Fitting a nanobody to a mixed polar and nonpolar site on a penicillinase repressor

A binding site that mixes charged groups with hydrocarbon poses a chemical problem: a partner must cover the nonpolar side chains without stranding polar groups away from water. The penicillinase repressor from Flavobacterium presents such a site, where helices and a neighboring loop display acids and lysines alongside aliphatic and aromatic residues. All structures and binding outcomes described here are computed, not measured.

The target sequence is: MKPIKTKVTPDQIMALEKLMEQLVDFKPTAISNKVVKSVLEDVADKIHVRYRKIIKSADLFNAKKTIGLELKYHEAASMHTFIQMSLPNIPKEEKAYNDLFKLSNDLHQKLI

The starting nanobody is: QVQLQESGGGLVQAGGSLRLSCAASGNIFSIENSGWYRQAPGKEREFVASITRGGITDYADSVKGRFTISRDNAKNTVYLQMNSLKPEDTAVYYCAVAVEEEGRPGRYTLYWGQGTQVTVSS

Co-folded model of the target and the binder:
């Protein structure tokens, strides 16, 4: 499978970082969801690296800047799945909802 | 927890100057990054300026040469010096900081202020 390439804003990286922190509390029982968690524990390292870099960058507060994010197909699919599972728990009026919703749609388009 | 207090806003005539301050207090090991946004009525929030702990700055094109961001690490305070003010600069100005909290190395939280009004009359 070819890699999935997307561009994310600093706000999307911040939202992803917070989402990846929630993996510790994700306690799946189905094998398919255990695979999602296992894959995303490795993806979380990639997100942490980008998060720490952007936190220290003058670009952090500039919403027009983007960062490249390259994921293997199964990493992108697992990310899309976990975002979809998590969106119902985020109030729709919060900025993080919109940031994750847009990313989820982009990932979906690239996965199909 | 960290709290931000903005000050220094107000009413000024075009061509004048204001200096905004954003004082951070609470459980702070360091302020890693900081910046200012503004929002005028009926408009989207706009990036104004940022400064990193290492002193690297960025500015919106609309304020370059007129505004200067700076920081005082000893006081955990971020400043925005606004010179040659124009009516178009009228907005509520918000500060934001990325804070590494005491006892949580490598973990950063973004805090936003409640805003200070800047009004520039012709």
């Amino acid at each position: 499978m070819k890699p999935i390439k997307t561009k994310v804003t600093p706000d999307q990286i911040m939202a992803l970082e917070k989402l990846m922190e929630q993996l510790v509390d994700f306690k799946p029982t189905a094998i398919s969801n255990k695979v999602v968690k296992s894959v995303l524990e490795d993806v979380a390292d990639k997100i942490h690296v980008r998060y720490r870099k952007i936190i220290k960058s003058a670009d952090l507060f500039n919403a027009k800047k983007t960062i490249g994010l390259e994921l293997k197909y199964h990493e992108a699919a697992s990310m899309h799945t976990f975002i979809q599972m998590s969106l119902p728990n985020i109030p729709k009026e919060e900025k993080a909802y919109n940031d994750l919703f847009k990313l989820s749609n982009d990932l979906h388009q690239k996965l199909i | 927890q960290v709290q931000l207090q903005e000050s220094g806003g107000g009413l000024v005539q075009a061509g004048g100057s204001l200096r905004l301050s954003c004082a951070a207090s609470g459980n702070i090991f360091s302020i890693e990054n900081s910046g200012w946004y503004r929002q005028a009525p009926g408009k989207e929030r706009e990036f104004v300026a940022s400064i990193t702990r290492g002193g690297i700055t960025d500015y919106a094109d609309s304020v370059k040469g007129r505004f200067t961001i700076s920081r005082d690490n000893a006081k955990n305070t971020v400043y925005l010096q606004m010179n040659s003010l124009k009516p178009e600069d009228t907005a509520v100005y918000y500060c934001a900081v990325a804070v590494e909290e005491e006892g949580r190395p490598g973990r950063y939280t973004l805090y936003w202020g409640q805003g200070t009004q800047v009004t520039v009359s012709s």

Numbering runs sequentially along each chain, not by an antibody scheme. Initially, binder Asn33 hydrogen-bonds to the backbone of target Ile55 and Ser57, while binder Tyr37, Phe47, Ala96 and Leu110 gather around target Phe61. Each candidate is made from the running best and compared with it.

The first candidate is S34G/D58H/R107L. Binder Ser34 grazes target Phe61, Asp58 lies near the like-charged target Asp59, and Arg107 forms a salt bridge with target Glu21. In this variant, predicted recognition of the target is poorer. No reliable binding geometry emerges. Losing the salt bridge may contribute, but the replacements cannot be judged separately.

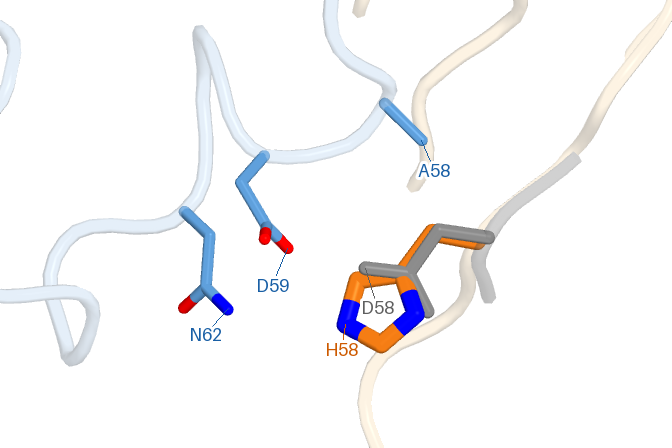
D58H near target Ala58, Asp59 and Asn62, with the old side chain gray, the new one orange and the target blue. Here and below, any dashes link polar atoms that lie close in one sampled model; some don't hold up in repeat predictions, and the text doesn't count them.

Next comes I56S/D58S/E102D. Binder Ile56 brushes target Ala58, Asp58 sits near target Asp59, and Glu102 has no persistent contact. The resulting nanobody is predicted to be a far tighter binder and becomes the running best. Ser58 rests against target Ala58, while Ser56 and Asp102 engage no more than their predecessors. Relief of repulsion between the aspartates is a plausible reason, although D58S is not tested alone.

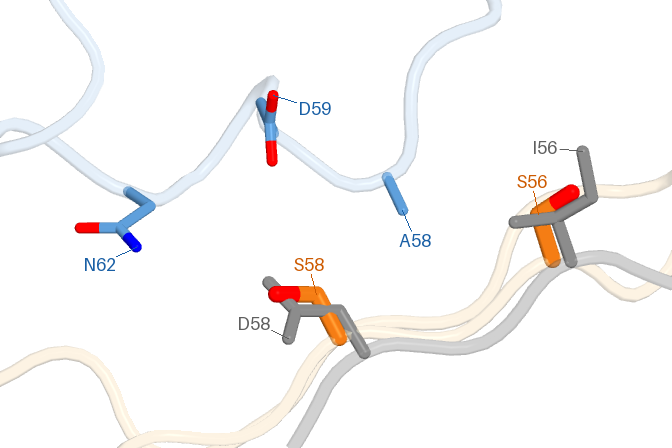
D58S and I56S beside target Ala58, Asp59 and Asn62.

S56G/S58N alters the binder serines that respectively skim and lie against target Ala58. When it is modeled, the complex is destabilized. Asn58 keeps its contact and adds a hydrogen bond to target Asp59, but binder Thr52 loses touch with target Ala58. The larger amide or the more flexible glycine may unsettle CDR2.

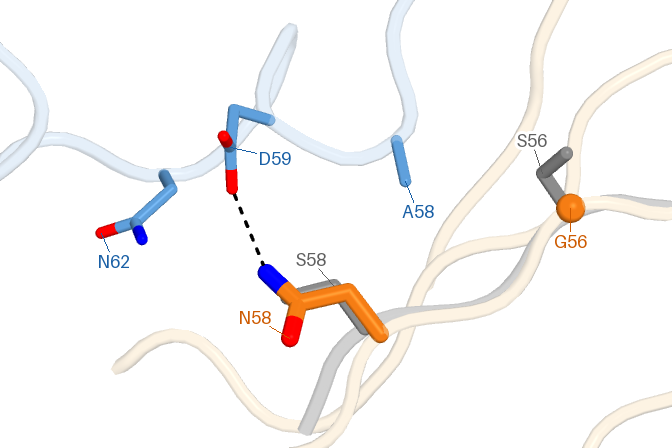
S58N and S56G with target Ala58, Asp59 and Asn62.

S50G removes the side chain of a binder serine that hydrogen-bonds to the backbone of target Ala58. Predicted recognition improves, and this candidate becomes the running best. Gly50 itself hardly meets the target, and binder Tyr37 no longer leans on target Phe61. However, binder Glu32 now forms a salt bridge with target Lys56, Arg104 forms one with target Glu21, and Ser58 hydrogen-bonds to target Asp59. The vacated space probably lets the partners settle into a better fit.

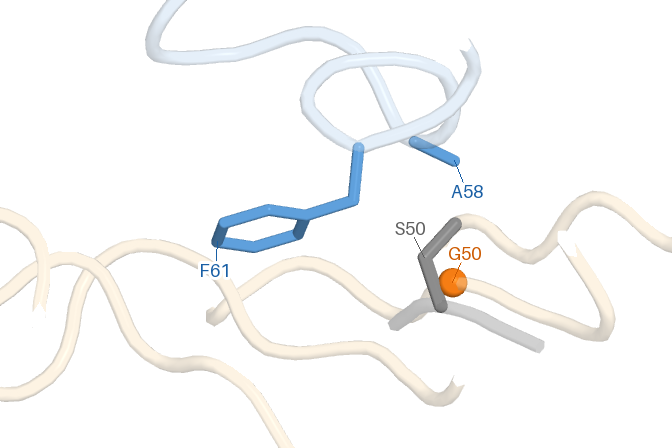
S50G next to target Ala58 and Phe61.

In G50Q/Y108F, the glycine beside target Ala58 is replaced together with binder Tyr108, which lies against target Tyr51 and Ile55 and makes backbone hydrogen bonds to target Lys18 and Tyr51. The result is expected to be a much looser binder than the running best. Gln50 bonds to the backbone of target Ser57 and Ala58, but binder Thr52 loses both residues and the Glu32 salt bridge disappears. Phe108 keeps the ring contacts but not the bond to Lys18. Glutamine may wedge the surfaces apart, though either replacement could be responsible.

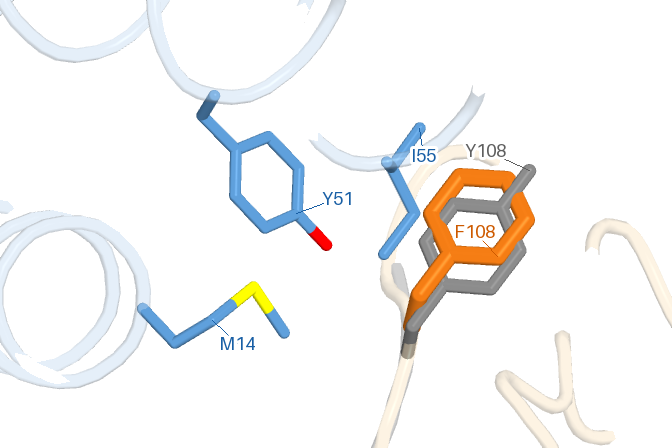
Y108F with target Met14, Tyr51 and Ile55.

E32D/N33M/S58K changes the binder's partner for target Lys56, the asparagine that holds the backbone of target Ile55 and Ser57, and the serine bonded to target Asp59. The modeled complex is strongly destabilized, and its arrangement is uncertain. Aspartate has a shorter reach and methionine cannot reproduce an amide's hydrogen bonds, so several losses may coincide.

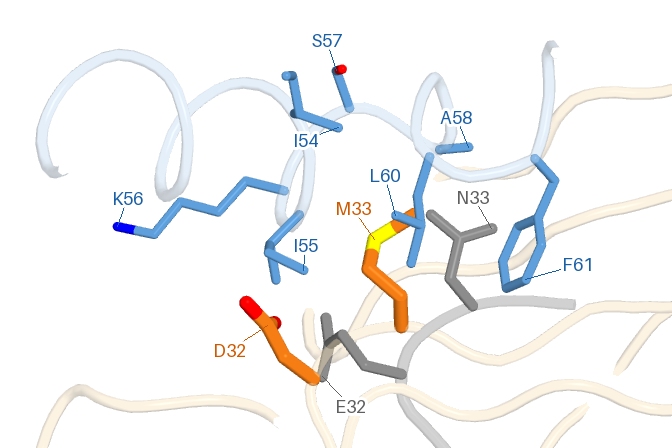
N33M and E32D along target residues Ile54 to Ala58, Leu60 and Phe61.

L110I shifts the branch point of a binder side chain that touches target Met14 and Phe61. Predicted recognition is essentially intact, and the running best stays as it is. Isoleucine keeps both contacts, while binder Trp112 trades target Lys95 for Phe61. The position apparently accepts either aliphatic shape.

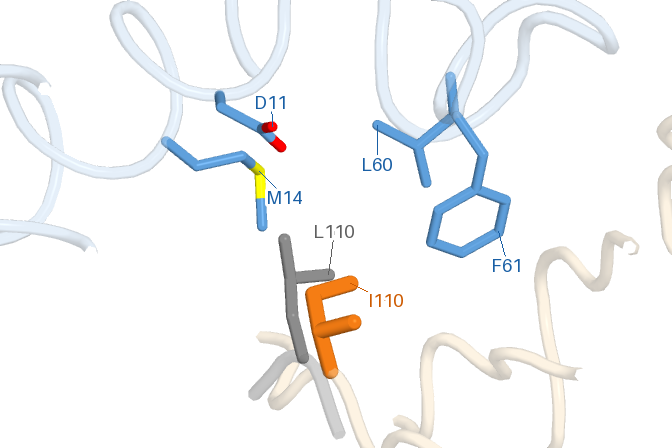
L110I among target Asp11, Met14, Leu60 and Phe61.

The candidate S34I/G50E enlarges binder residues that only graze target Phe61 and Ala58, respectively. It is predicted to bind more loosely than the running best. Ile34 remains marginal, whereas Glu50 contacts the target loop from Ala58 to Phe61 and hydrogen-bonds to the backbone of Leu60 and Phe61. Burying a carboxylate near target Asp59 may cost more than these contacts repay.

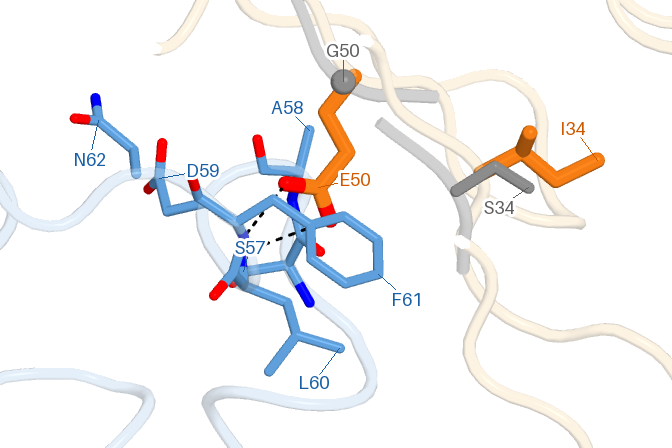
G50E and S34I against the target loop from Ser57 to Asn62.

S58N/E101Y/G106N involves binder Ser58, in contact with target Ala58 and Asp59; Glu101, paired with target Lys18; and Gly106, at the edge of target Tyr51. When it is modeled, the complex is less stable. Asn58 preserves the serine's contacts and Asn106 remains peripheral, but Tyr101 finds no lasting partner. Salt bridges from binder Arg104 to target Glu21 and from Arg107 to target Glu17 also vanish, suggesting that CDR3's charge pairs support one another.

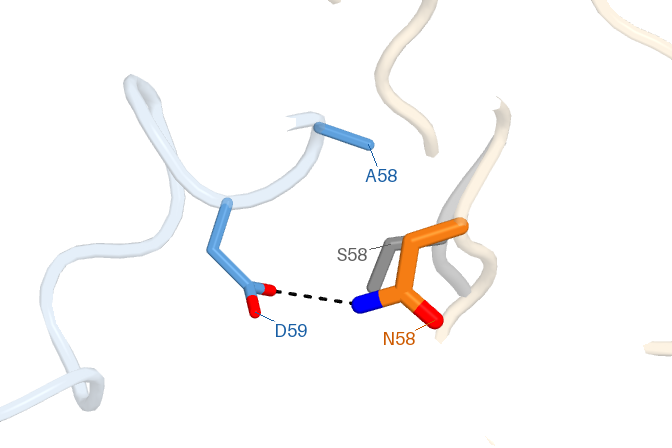
S58N beside target Ala58 and Asp59.

E32Y/Y108F/T109F replaces the binder's partner for target Lys56, its ring against target Tyr51 and Ile55, and a threonine that skims target Lys18. Predicted recognition is far poorer, with no dependable placement of the nanobody. Tyrosine cannot supply the negative charge for the lysine, and added bulk at 109 may compound that loss.

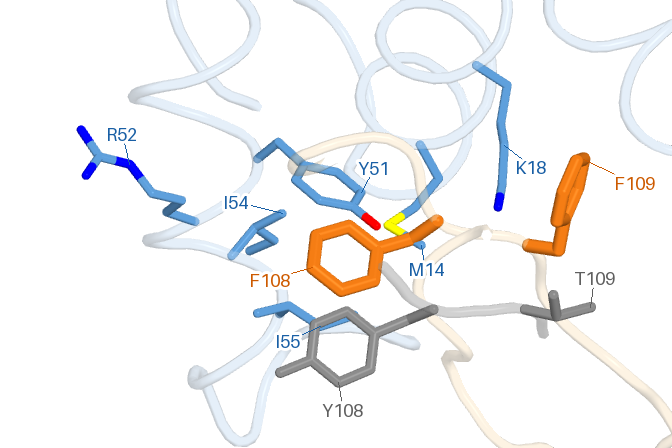
Y108F and T109F, overlaid on the earlier design's pose, with target Met14, Lys18, Tyr51, Arg52, Ile54 and Ile55.

In T57V/Y108R, binder Thr57 has only a glancing contact with target Ala58, while Tyr108 covers target Tyr51 and Ile55. This nanobody is expected to be a far looser binder. Its position on the target is unresolved. A flexible, charged arginine is probably a poor substitute for a ring on this largely nonpolar patch.

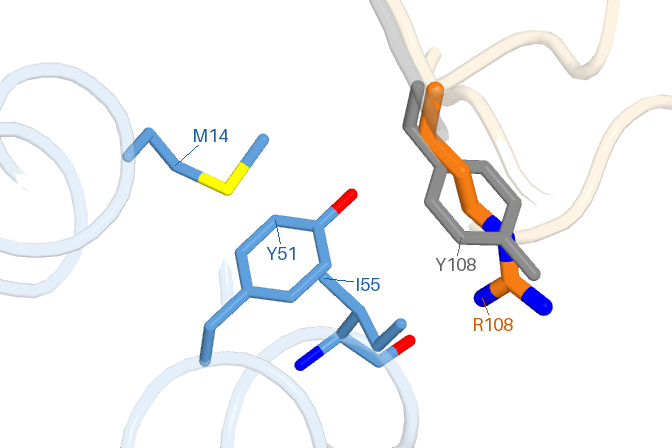
Y108R near target Met14, Tyr51 and Ile55.

G50I places a branched hydrocarbon where the binder's glycine just reaches target Ala58. The modeled complex is greatly destabilized and has no well-defined geometry. Because this replacement stands alone, the penalty belongs to position 50, where the target loop seems to leave little room.

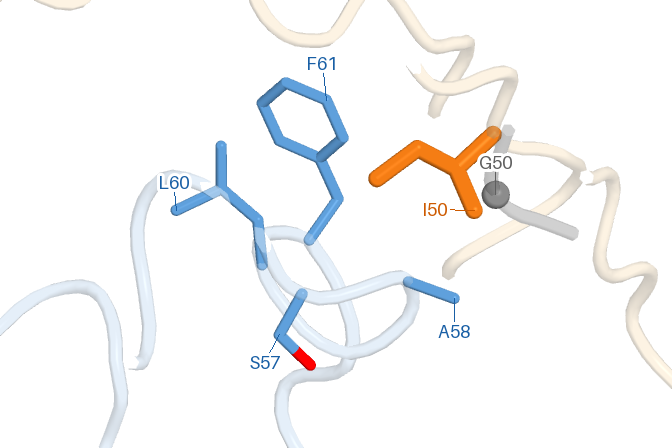
G50I with target Ser57, Ala58, Leu60 and Phe61.

G50D/Y108F/L110F changes that same glycine, the binder tyrosine on target Tyr51 and Ile55, and the leucine on target Met14 and Phe61. Predicted recognition is much poorer, and no trustworthy complex is obtained. Aspartate brings both volume and charge to position 50, a sufficient explanation in principle, so little can be concluded about either phenylalanine.

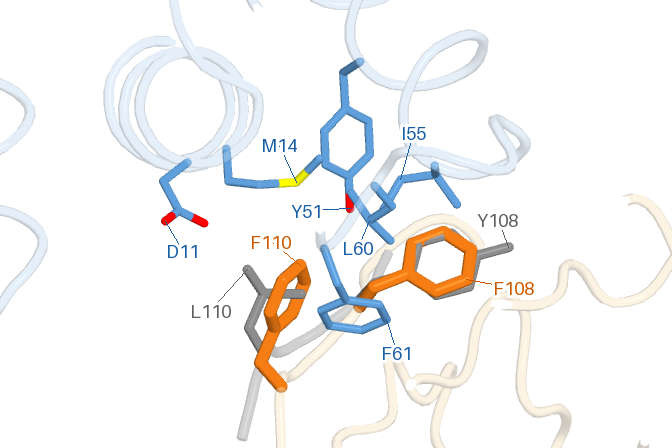
L110F and Y108F with target Asp11, Met14, Tyr51, Ile55, Leu60 and Phe61.

N33T/Y108R alters the binder asparagine bonded to the backbone of target Ile55 and Ser57 and the tyrosine lying on target Tyr51 and Ile55. The candidate is predicted to be a much weaker binder than the running best. Thr33 still touches target Leu60 and Phe61 but loses the bond to Ser57, and Arg108 retains only Ile55. The salt bridges from binder Glu32 to target Lys56, Arg104 to Glu21 and Arg107 to Glu17 are lost too. The original side chains may therefore help to align the wider interface.

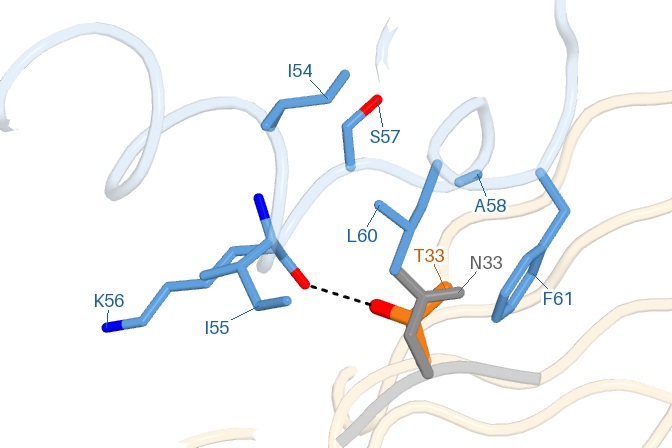
N33T along target residues Ile54 to Ala58, Leu60 and Phe61.

F29S/L110N makes two hydrophobic binder residues polar: Phe29, which has no consistent target contact, and Leu110, which touches target Met14 and Phe61. When it is modeled, the complex is stabilized, and this candidate becomes the running best. Ser29 stays clear of the target, and Asn110 keeps Phe61 but gives up Met14. These contacts do not explain the gain, and neither replacement can be credited alone.

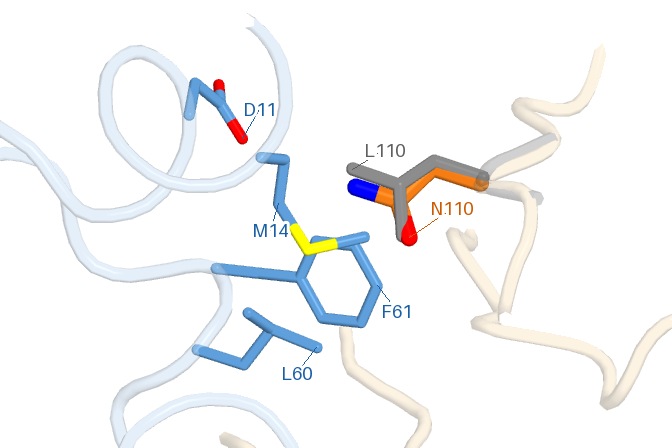
L110N among target Asp11, Met14, Leu60 and Phe61.

E32D/G106W shortens the binder acid paired with target Lys56 and enlarges the glycine bordering target Tyr51. Predicted recognition is far poorer, and the binding mode is uncertain. Aspartate may fall short of the lysine, or tryptophan may crowd the helix or distort CDR3.

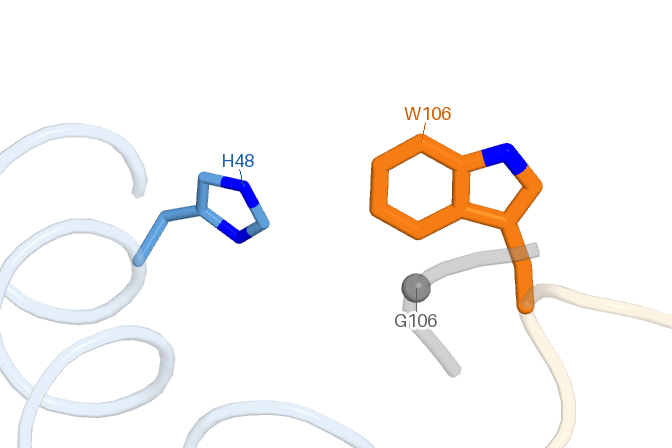
G106W, overlaid on the earlier design's pose, near target His48.

The best design overall carries F29S/S50G/I56S/D58S/E102D/L110N. It has a confidently modeled interface and is predicted to bind far better than the starting nanobody.

Its sequence is: QVQLQESGGGLVQAGGSLRLSCAASGNISSIENSGWYRQAPGKEREFVAGITRGGSTSYADSVKGRFTISRDNAKNTVYLQMNSLKPEDTAVYYCAVAVEEDGRPGRYTNYWGQGTQVTVSS

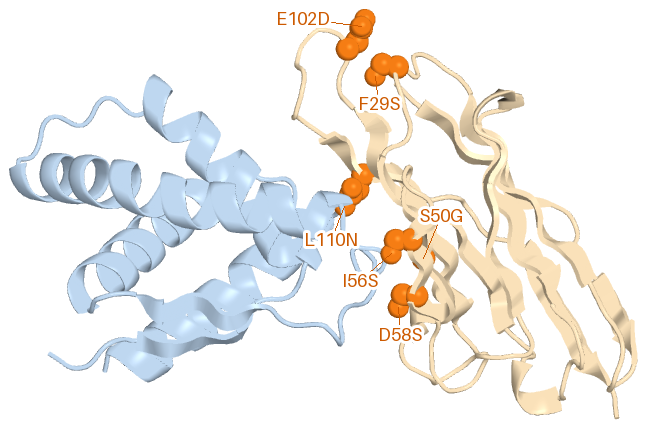
The final complex, with the target pale blue, the binder pale orange and side chains that differ from the start as orange spheres.

The predictions favor a binder that leaves room for the target loop from Ser57 to Asn62. Glycine serves best at binder position 50, and a small, neutral serine at 58 suits target Ala58 and Asp59. Binder Asn33 supplies hydrogen bonds to the target backbone, and joins Phe47, Ala96 and Asn110 around target Phe61. Position 110 need not be hydrophobic. Tyrosine is the favored residue at 108, over target Tyr51 and Ile55, although its replacements are never tested alone.

Around this core, the models favor complementary charges with long reach: binder Glu32 for target Lys56, Glu101 for Lys18, Arg104 and Arg107 for the acidic patch of Glu17 and Glu21, and Arg45 for Asp11. They argue against bulk at 50, an acid facing target Asp59, arginine at 108, and combinations that shorten or remove the charged partners. Extra local hydrogen bonds appear to be worth little when they come at the expense of the overall fit.